The target is DNA polymerase subunit beta from a Candidatus Bathyarchaeota archaeon, possibly just one domain of it.

Target sequence: MSKLVRDWRFWCEAIAKAAGEILGSCRVYVFGSVVKGRVTGGSDVDVLIVANQLPRNFRVRGKLKADIEEAANLPLYHPFEIHLATGKEVEENPIYREAVNSGVALPVRKVEK

Starting minibinder sequence: MSIEEKAKEIDEKVKEKIEAFLKGDGDEEELRKLAKIMKELEDNNDIEEFYASRFDRMYRFIKKKIQ

Predicted complex (target, then binder):
Amino acid sequence: MSKLVRDWRFWCEAIAKAAGEILGSCRVYVFGSVVKGRVTGGSDVDVLIVANQLPRNFRVRGKLKADIEEAANLPLYHPFEIHLATGKEVEENPIYREAVNSGVALPVRKVEK
Amino acid sequence: MSIEEKAKEIDEKVKEKIEAFLKGDGDEEELRKLAKIMKELEDNNDIEEFYASRFDRMYRFIKKKIQ
Repeated sequence: MSKLVRDWRFWCEAIAKAAGEILGSCRVYVFGSVVKGRVTGGSDVDVLIVANQLPRNFRVRGKLKADIEEAANLPLYHPFEIHLATGKEVEENPIYREAVNSGVALPVRKVEK
Repeated sequence: MSIEEKAKEIDEKVKEKIEAFLKGDGDEEELRKLAKIMKELEDNNDIEEFYASRFDRMYRFIKKKIQ
């Protein structure tokens, strides 16, 4: 799995592009050990996607994550842990607050009006 | 066994069979059977978001490759 983690910036940018296409307006942050430079072969890569609105049903959120992974051309099995959250959920979660404050923010392509 | 433990077990079994399938050693009928079990578990239970996402990707993969 080290190739995907080694190229994490490329893949996380693909995830961010897919998130923008599927969710519209959102913000994307990479956090965890990869940002701290302590990447090992067993590390995963945490990607936080903050959207204005998300379905409350976690099964439906699971389908959204699957859509994003497919659009990003991720293999079926990969080390990227994608987290979907609203701004309110970020405010309520110290780990997500840290991701927003200290993580690597990625560009998200905006949908044209 | 908890629902989440059942989901983890099914995830591991499906992963093994998909990997075998990709190597040319797979059994299509076994994958179809596992896909039905995944869908039944998901339809009748509130499983964790991680497994809901994983099962959906596995289901899409199985449908594309063997149907």

All structures and effects described here came from a structural model and have not been verified by measurement.

The first variant made K15R and M58Q on the binder, and predicted binding went far up relative to the start. The starting design could not be placed reliably on the target. Now R15, on the binder's first helix, lay against target Y77, while Q58, on the third, touched L76 and Y77 and hydrogen-bonded to the tyrosine. Together they probably gave the binder a foothold on this loop. The variant became the template, the base for further changes.

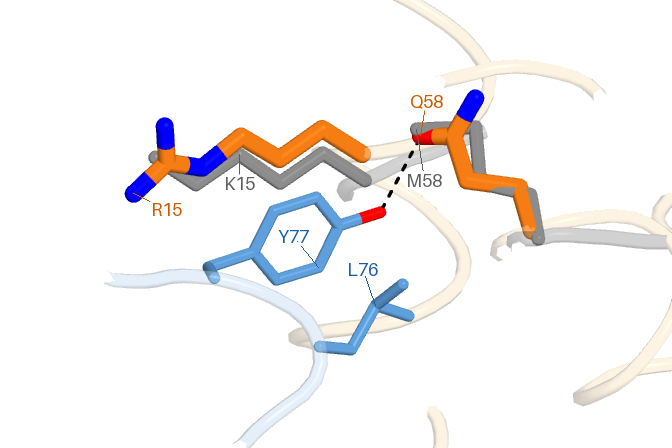
M58Q and K15R beside target L76 and Y77, with old side chains gray, new ones orange and target residues blue. In every panel, a dashed line is a polar contact in that particular model; the text follows the consensus of the predictions, so the two can differ.

Next came E19R with E49R, and modelled binding worsened. E49 had rested against target F58, R61 and K65, forming a salt bridge with K65. Arginine kept only the F58 contact and brought its positive charge near R61, a likely source of repulsion. R19 only grazed target Y77, and binder E42 and D43 lost their salt bridges to R59.

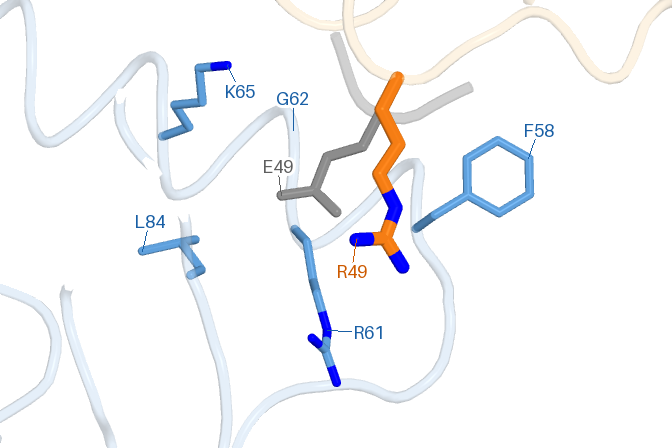
E49R with target F58, R61 and K65.

Against the template, R15F with D43E likely lost on binding. F15 still met target Y77, but binder Q58 no longer nestled against that ring. On the second helix, the longer E43 failed to keep the aspartate's salt bridge to target R59, and neighboring E42 lost its own.

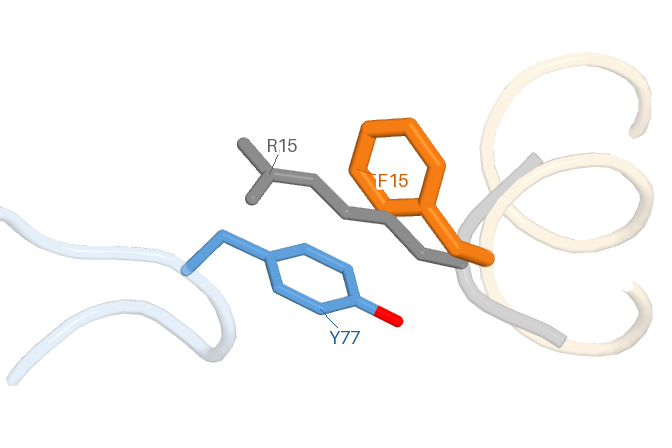
R15F beside target Y77.

Predicted binding after S53N and K64R was stronger. S53 had hydrogen-bonded to the backbone of target G62 and A66, whereas N53 simply sat against G62 and K65. R64 preserved the lysine's salt bridge to target E70, and binder E42 gained one to K63, which may have helped. Both changes entered the template.

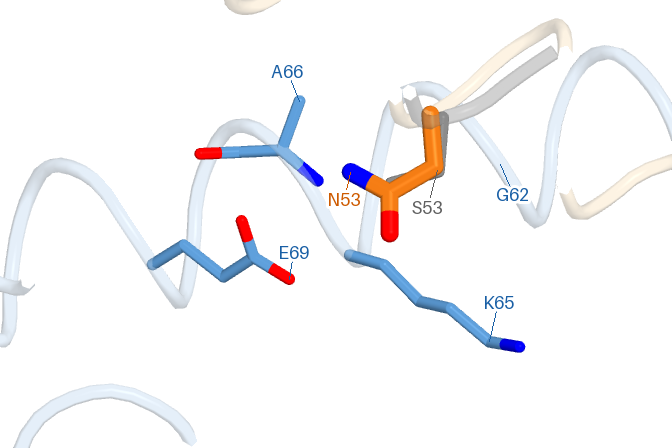
S53N among target G62, K65, A66 and E69.

When N53A and D56Y were modelled, the complex was essentially unaffected. A53 kept target K65 but lost G62, and Y56 leaned on target K63 in place of the aspartate's salt bridge. Binder E42 also lost its bridge to K63, while R60 gained one to E70. Gains and losses may have cancelled, and the template stayed as it was.

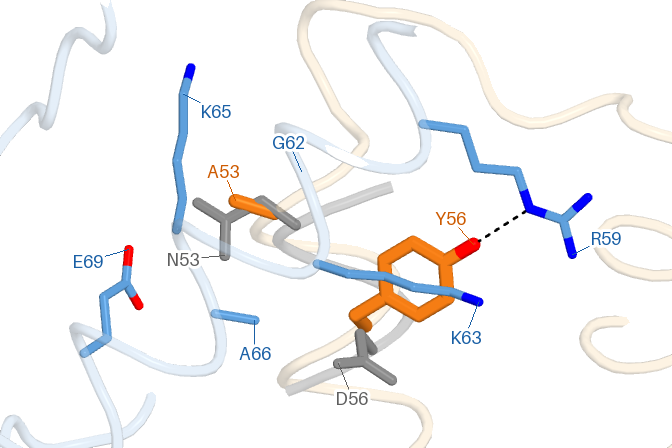
N53A and D56Y near target G62, K63, K65 and A66.

With R15W, R57V and R60N on the binder, predicted binding fell sharply, and no dependable complex emerged. R57 had formed salt bridges with target E69 and E70 and hydrogen bonds to the backbone of L74 and P75, while R60 had paired with D67. Valine and asparagine offer neither the reach nor the charge, though the bulky tryptophan, replacing a contact with target Y77, could also have contributed.

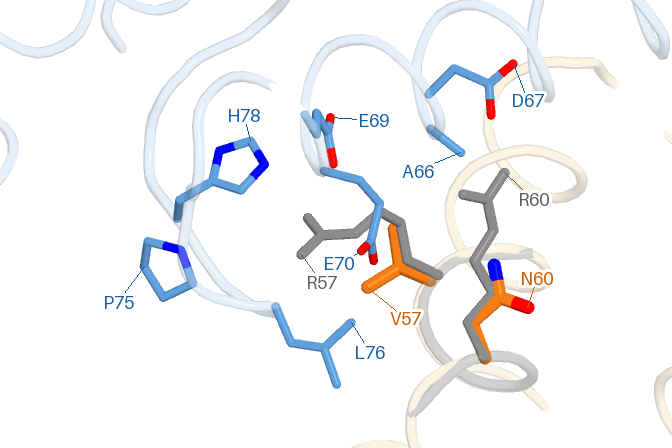
R57V and R60N laid onto the template's pose, near target D67, E69, E70 and P75.

E42M with R60F followed, and computed binding worsened greatly, again with no settled binding position. The pair removed the groups that had formed salt bridges from binder E42 to target K63 and from binder R60 to target D67. A phenyl ring seems a poor partner for the acidic D67 and E70.

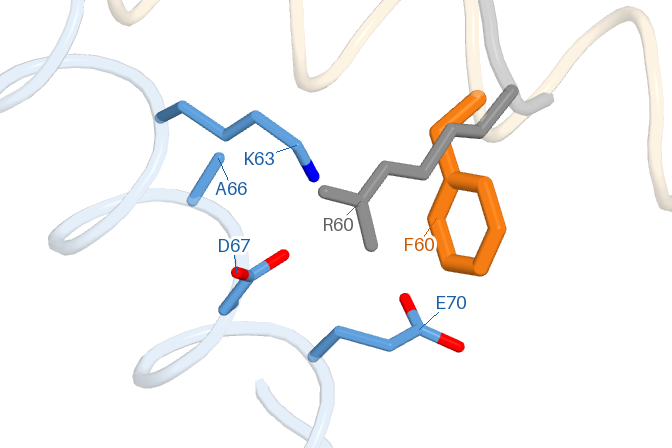
R60F with target K63, A66, D67 and E70.

R15K, E42M and N53P together likely tied with the template on binding, and were not adopted. K15 still touched target Y77, and P53 still covered G62 and K65. M42 lost the bridge to target K63 but kept its contact and backbone hydrogen bond with R59. Since methionine was tolerated here, R60F became the likelier culprit in the previous variant.

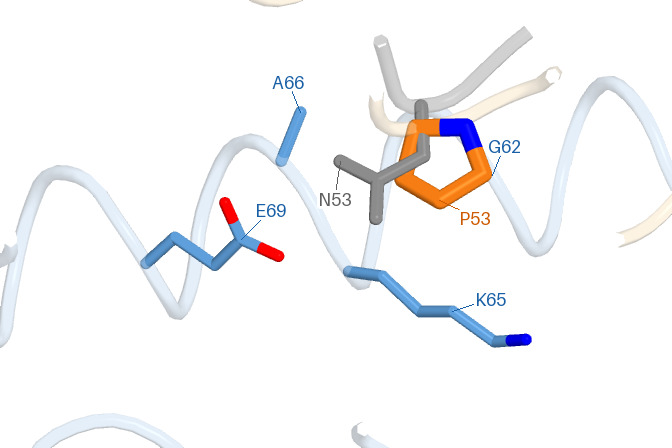
N53P near target G62, K65, A66 and E69.

After D43I and R57K, binding was predicted to be much weaker, with the binder's placement uncertain. D43 had only brushed target R59, whereas R57 had tied E69 and E70 to the nearby loop backbone. Lysine keeps the charge but lacks arginine's broad, hydrogen-bonding guanidinium group. That may explain the loss, although the isoleucine could share the blame.

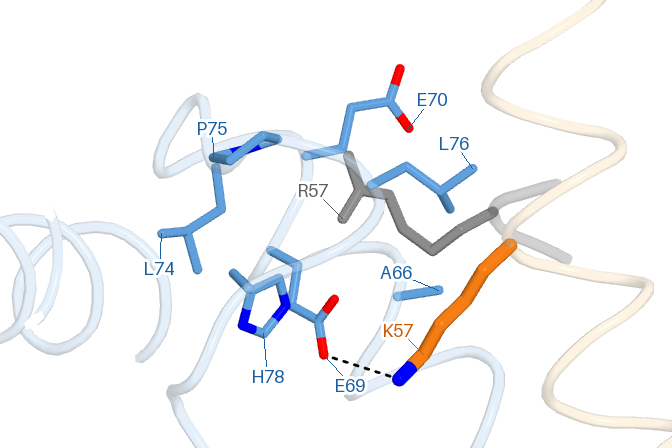
R57K with target E69, E70, L74, P75 and L76.

Modelling E42Y, D43L and Q58H strongly destabilized the complex, leaving no trustworthy arrangement. The first two changes stripped acidic side chains from beside target R59 and K63. The third replaced the glutamine that had hydrogen-bonded to target Y77 with a more rigid ring. Both ends of the interface may have been disturbed at once.

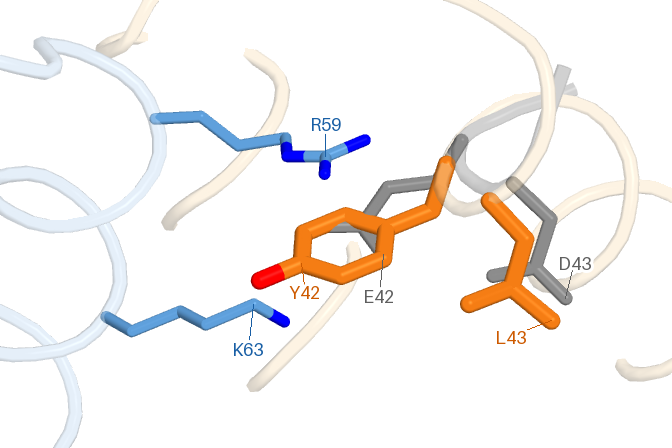
E42Y and D43L laid onto the template's pose, beside target R59 and K63.

E42M, E49D and N53A on the binder sent predicted binding up. The shorter D49 retained its contacts with target F58 and R61 and the K65 salt bridge, A53 fitted against G62 and K65, and M42 stayed on R59. Binder R60 added a bridge to target E70, though it also neared the positive K63, with which binder M42 and D56 no longer formed bridges. Smaller side chains may have let the third helix seat better. All three changes were carried forward.

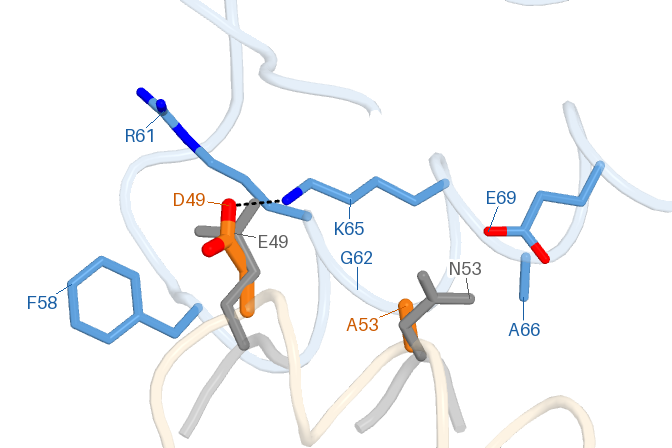
E49D and N53A with target F58, R61, G62 and K65.

Then came I18F, F50L and A53L, and modelled binding deteriorated badly, with no reliable fit found. I18 had touched target L76, and F50 had only skimmed K65 and E81. A53 had faced target G62, where the two chains approached closely. Leucine there, or phenylalanine at binder position 18, might have been too bulky.

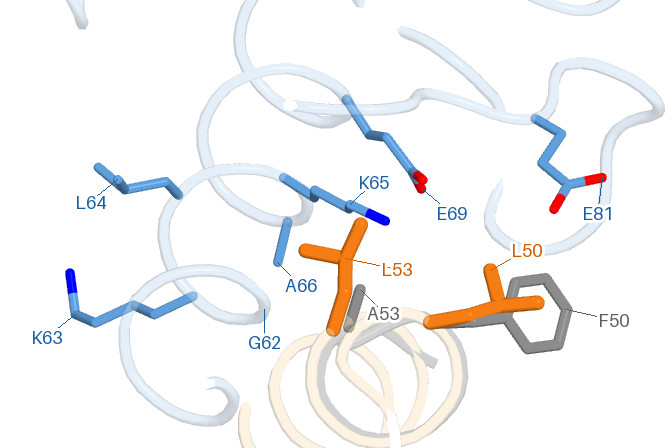
A53L and F50L laid onto the template's pose, near target G62, K65 and E81.

Compared with the template, D43L with F61V likely lost heavily on binding, and the model could not position the binder with confidence. In this template D43 had a salt bridge to target R59, which leucine cannot make. F61 had supplied a hydrophobic contact to target L76 that valine may have been too short to maintain.

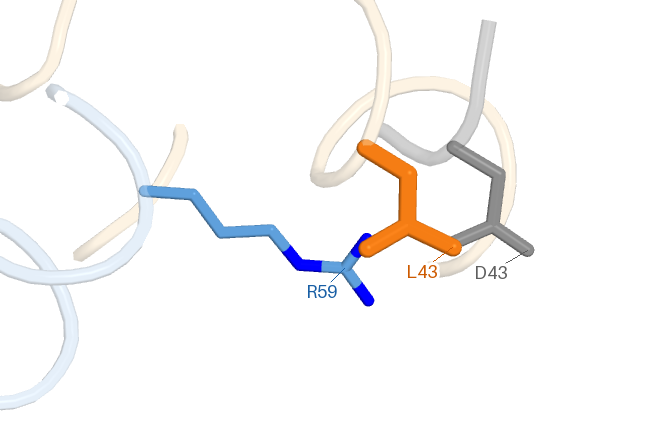
D43L laid onto the template's pose, beside target R59.

Binding after A7S and R60F was computed to be far weaker. Binder position 7 had no lasting contact with the target before or after, which pointed to R60F. The arginine had bridged to target D67 and E70, whereas phenylalanine found no stable partner. Binder D49 also lost its hold on target R61 and K65.

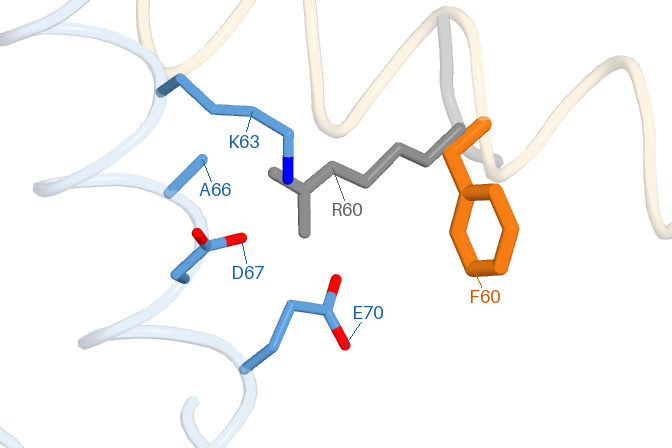
R60F near target K63, A66, D67 and E70.

When K39E and I47M were modelled, the complex was destabilized. K39 had only fleetingly met target R59, and E39 made no persistent contact. Binder loop position 47 grazed target F58 with either side chain. These marginal contacts did not explain the result.

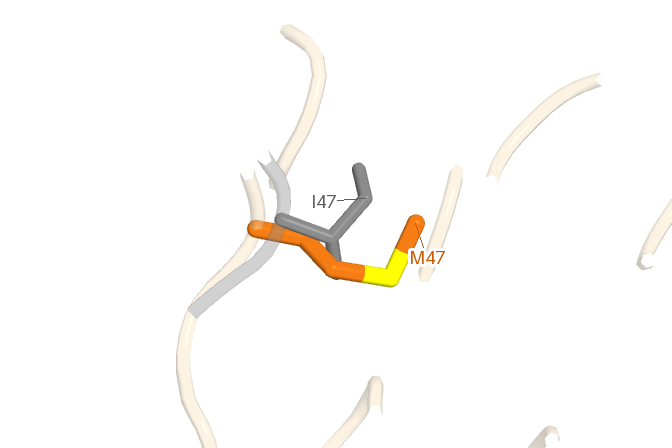
I47M, with no target residue close enough to be drawn.

With D56Y and I66L on the binder, predicted binding rose. D56 had touched target A66, while Y56 lay across G62 and K63. Binder M42 regained its backbone hydrogen bond to target R59, and D46 engaged N57 and the F58 backbone. Binder position 66 made no steady contact either way. D56Y had earlier been part of a tie, but the aspartate then had a salt bridge to give up, so context may have mattered. Both changes joined the template.

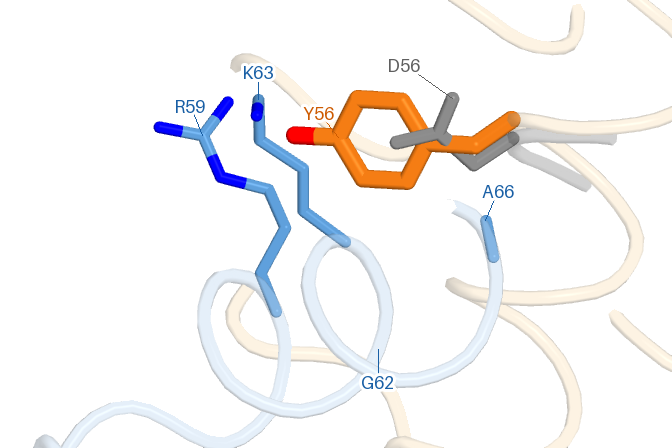
D56Y with target R59, G62, K63 and A66.

Y56L, R60A and F61W were tried together, and modelled binding worsened greatly. L56 touched target K63 and A66 instead of G62 and K63. W61 still met target L76, but binder I18 lost that contact and Q58 eased off Y77. A60 gave up the salt bridges to target D67 and E70, plausibly the main cost.

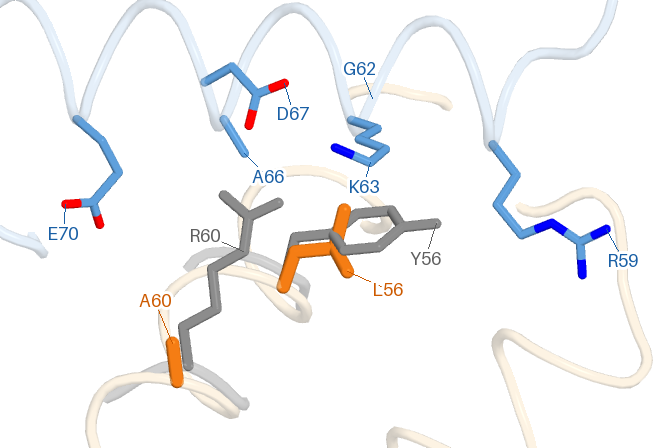
Y56L and R60A near target G62, K63, D67 and E70.

M42Q with R60F likely lost to the template on binding by a wide margin, and gave no credible complex. M42 had rested on target R59, but phenylalanine again removing the bridges to target D67 and E70 seemed the more probable cause.

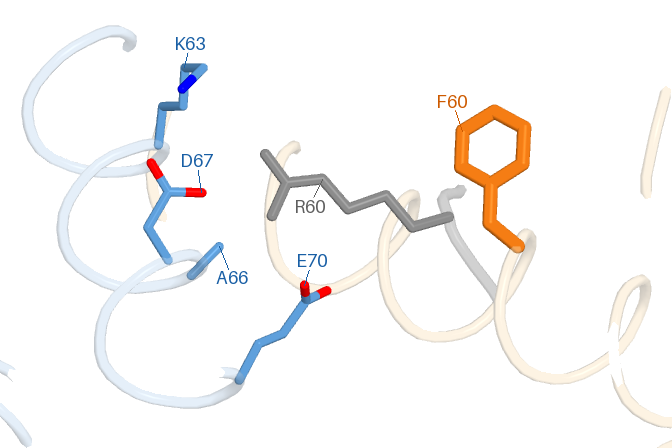
R60F laid onto the template's pose, near target K63, D67 and E70.

The best design overall was the template completed by D56Y and I66L, which also carried K15R, E42M, E49D, S53A, M58Q and K64R. Its interface was confidently modelled, and its predicted binding far exceeded that of the start.

Final sequence: MSIEEKAKEIDEKVREKIEAFLKGDGDEEELRKLAKIMKELMDNNDIEDFYAARFYRQYRFIKRKLQ

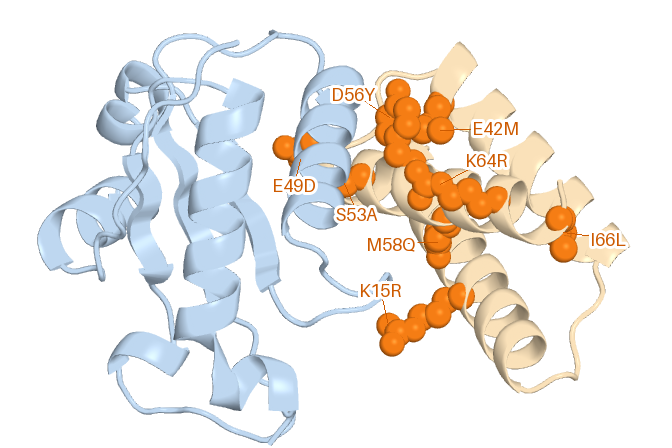
The final complex, with the target pale blue, the binder pale orange and side chains that differ from the start as orange spheres.

For this target, the predictions favored a binder whose third helix complemented the charges facing it. Binder R57, R60 and R64 met the acidic target residues D67, E69 and E70. Every variant replacing R57 or R60 fared far worse, although each carried other changes too. Opposite the target's basic stretch, the predictions favored an acid at binder position 49 for K65, aspartate at 43 and methionine at 42 near R59, and D46 beside N57 and F58.

Between these regions, they favored a compact residue at binder position 53 over target G62 and accommodated Y56 against K63. At the target's L76 and Y77 loop, they favored hydrophobic I18 and F61, a hydrogen-bonding Q58, and a long basic side chain at 15. The choices to avoid, by the same predictions, were losing either central arginine, a positive charge at 49, greasy residues at 43, and added bulk at 53 or around that loop.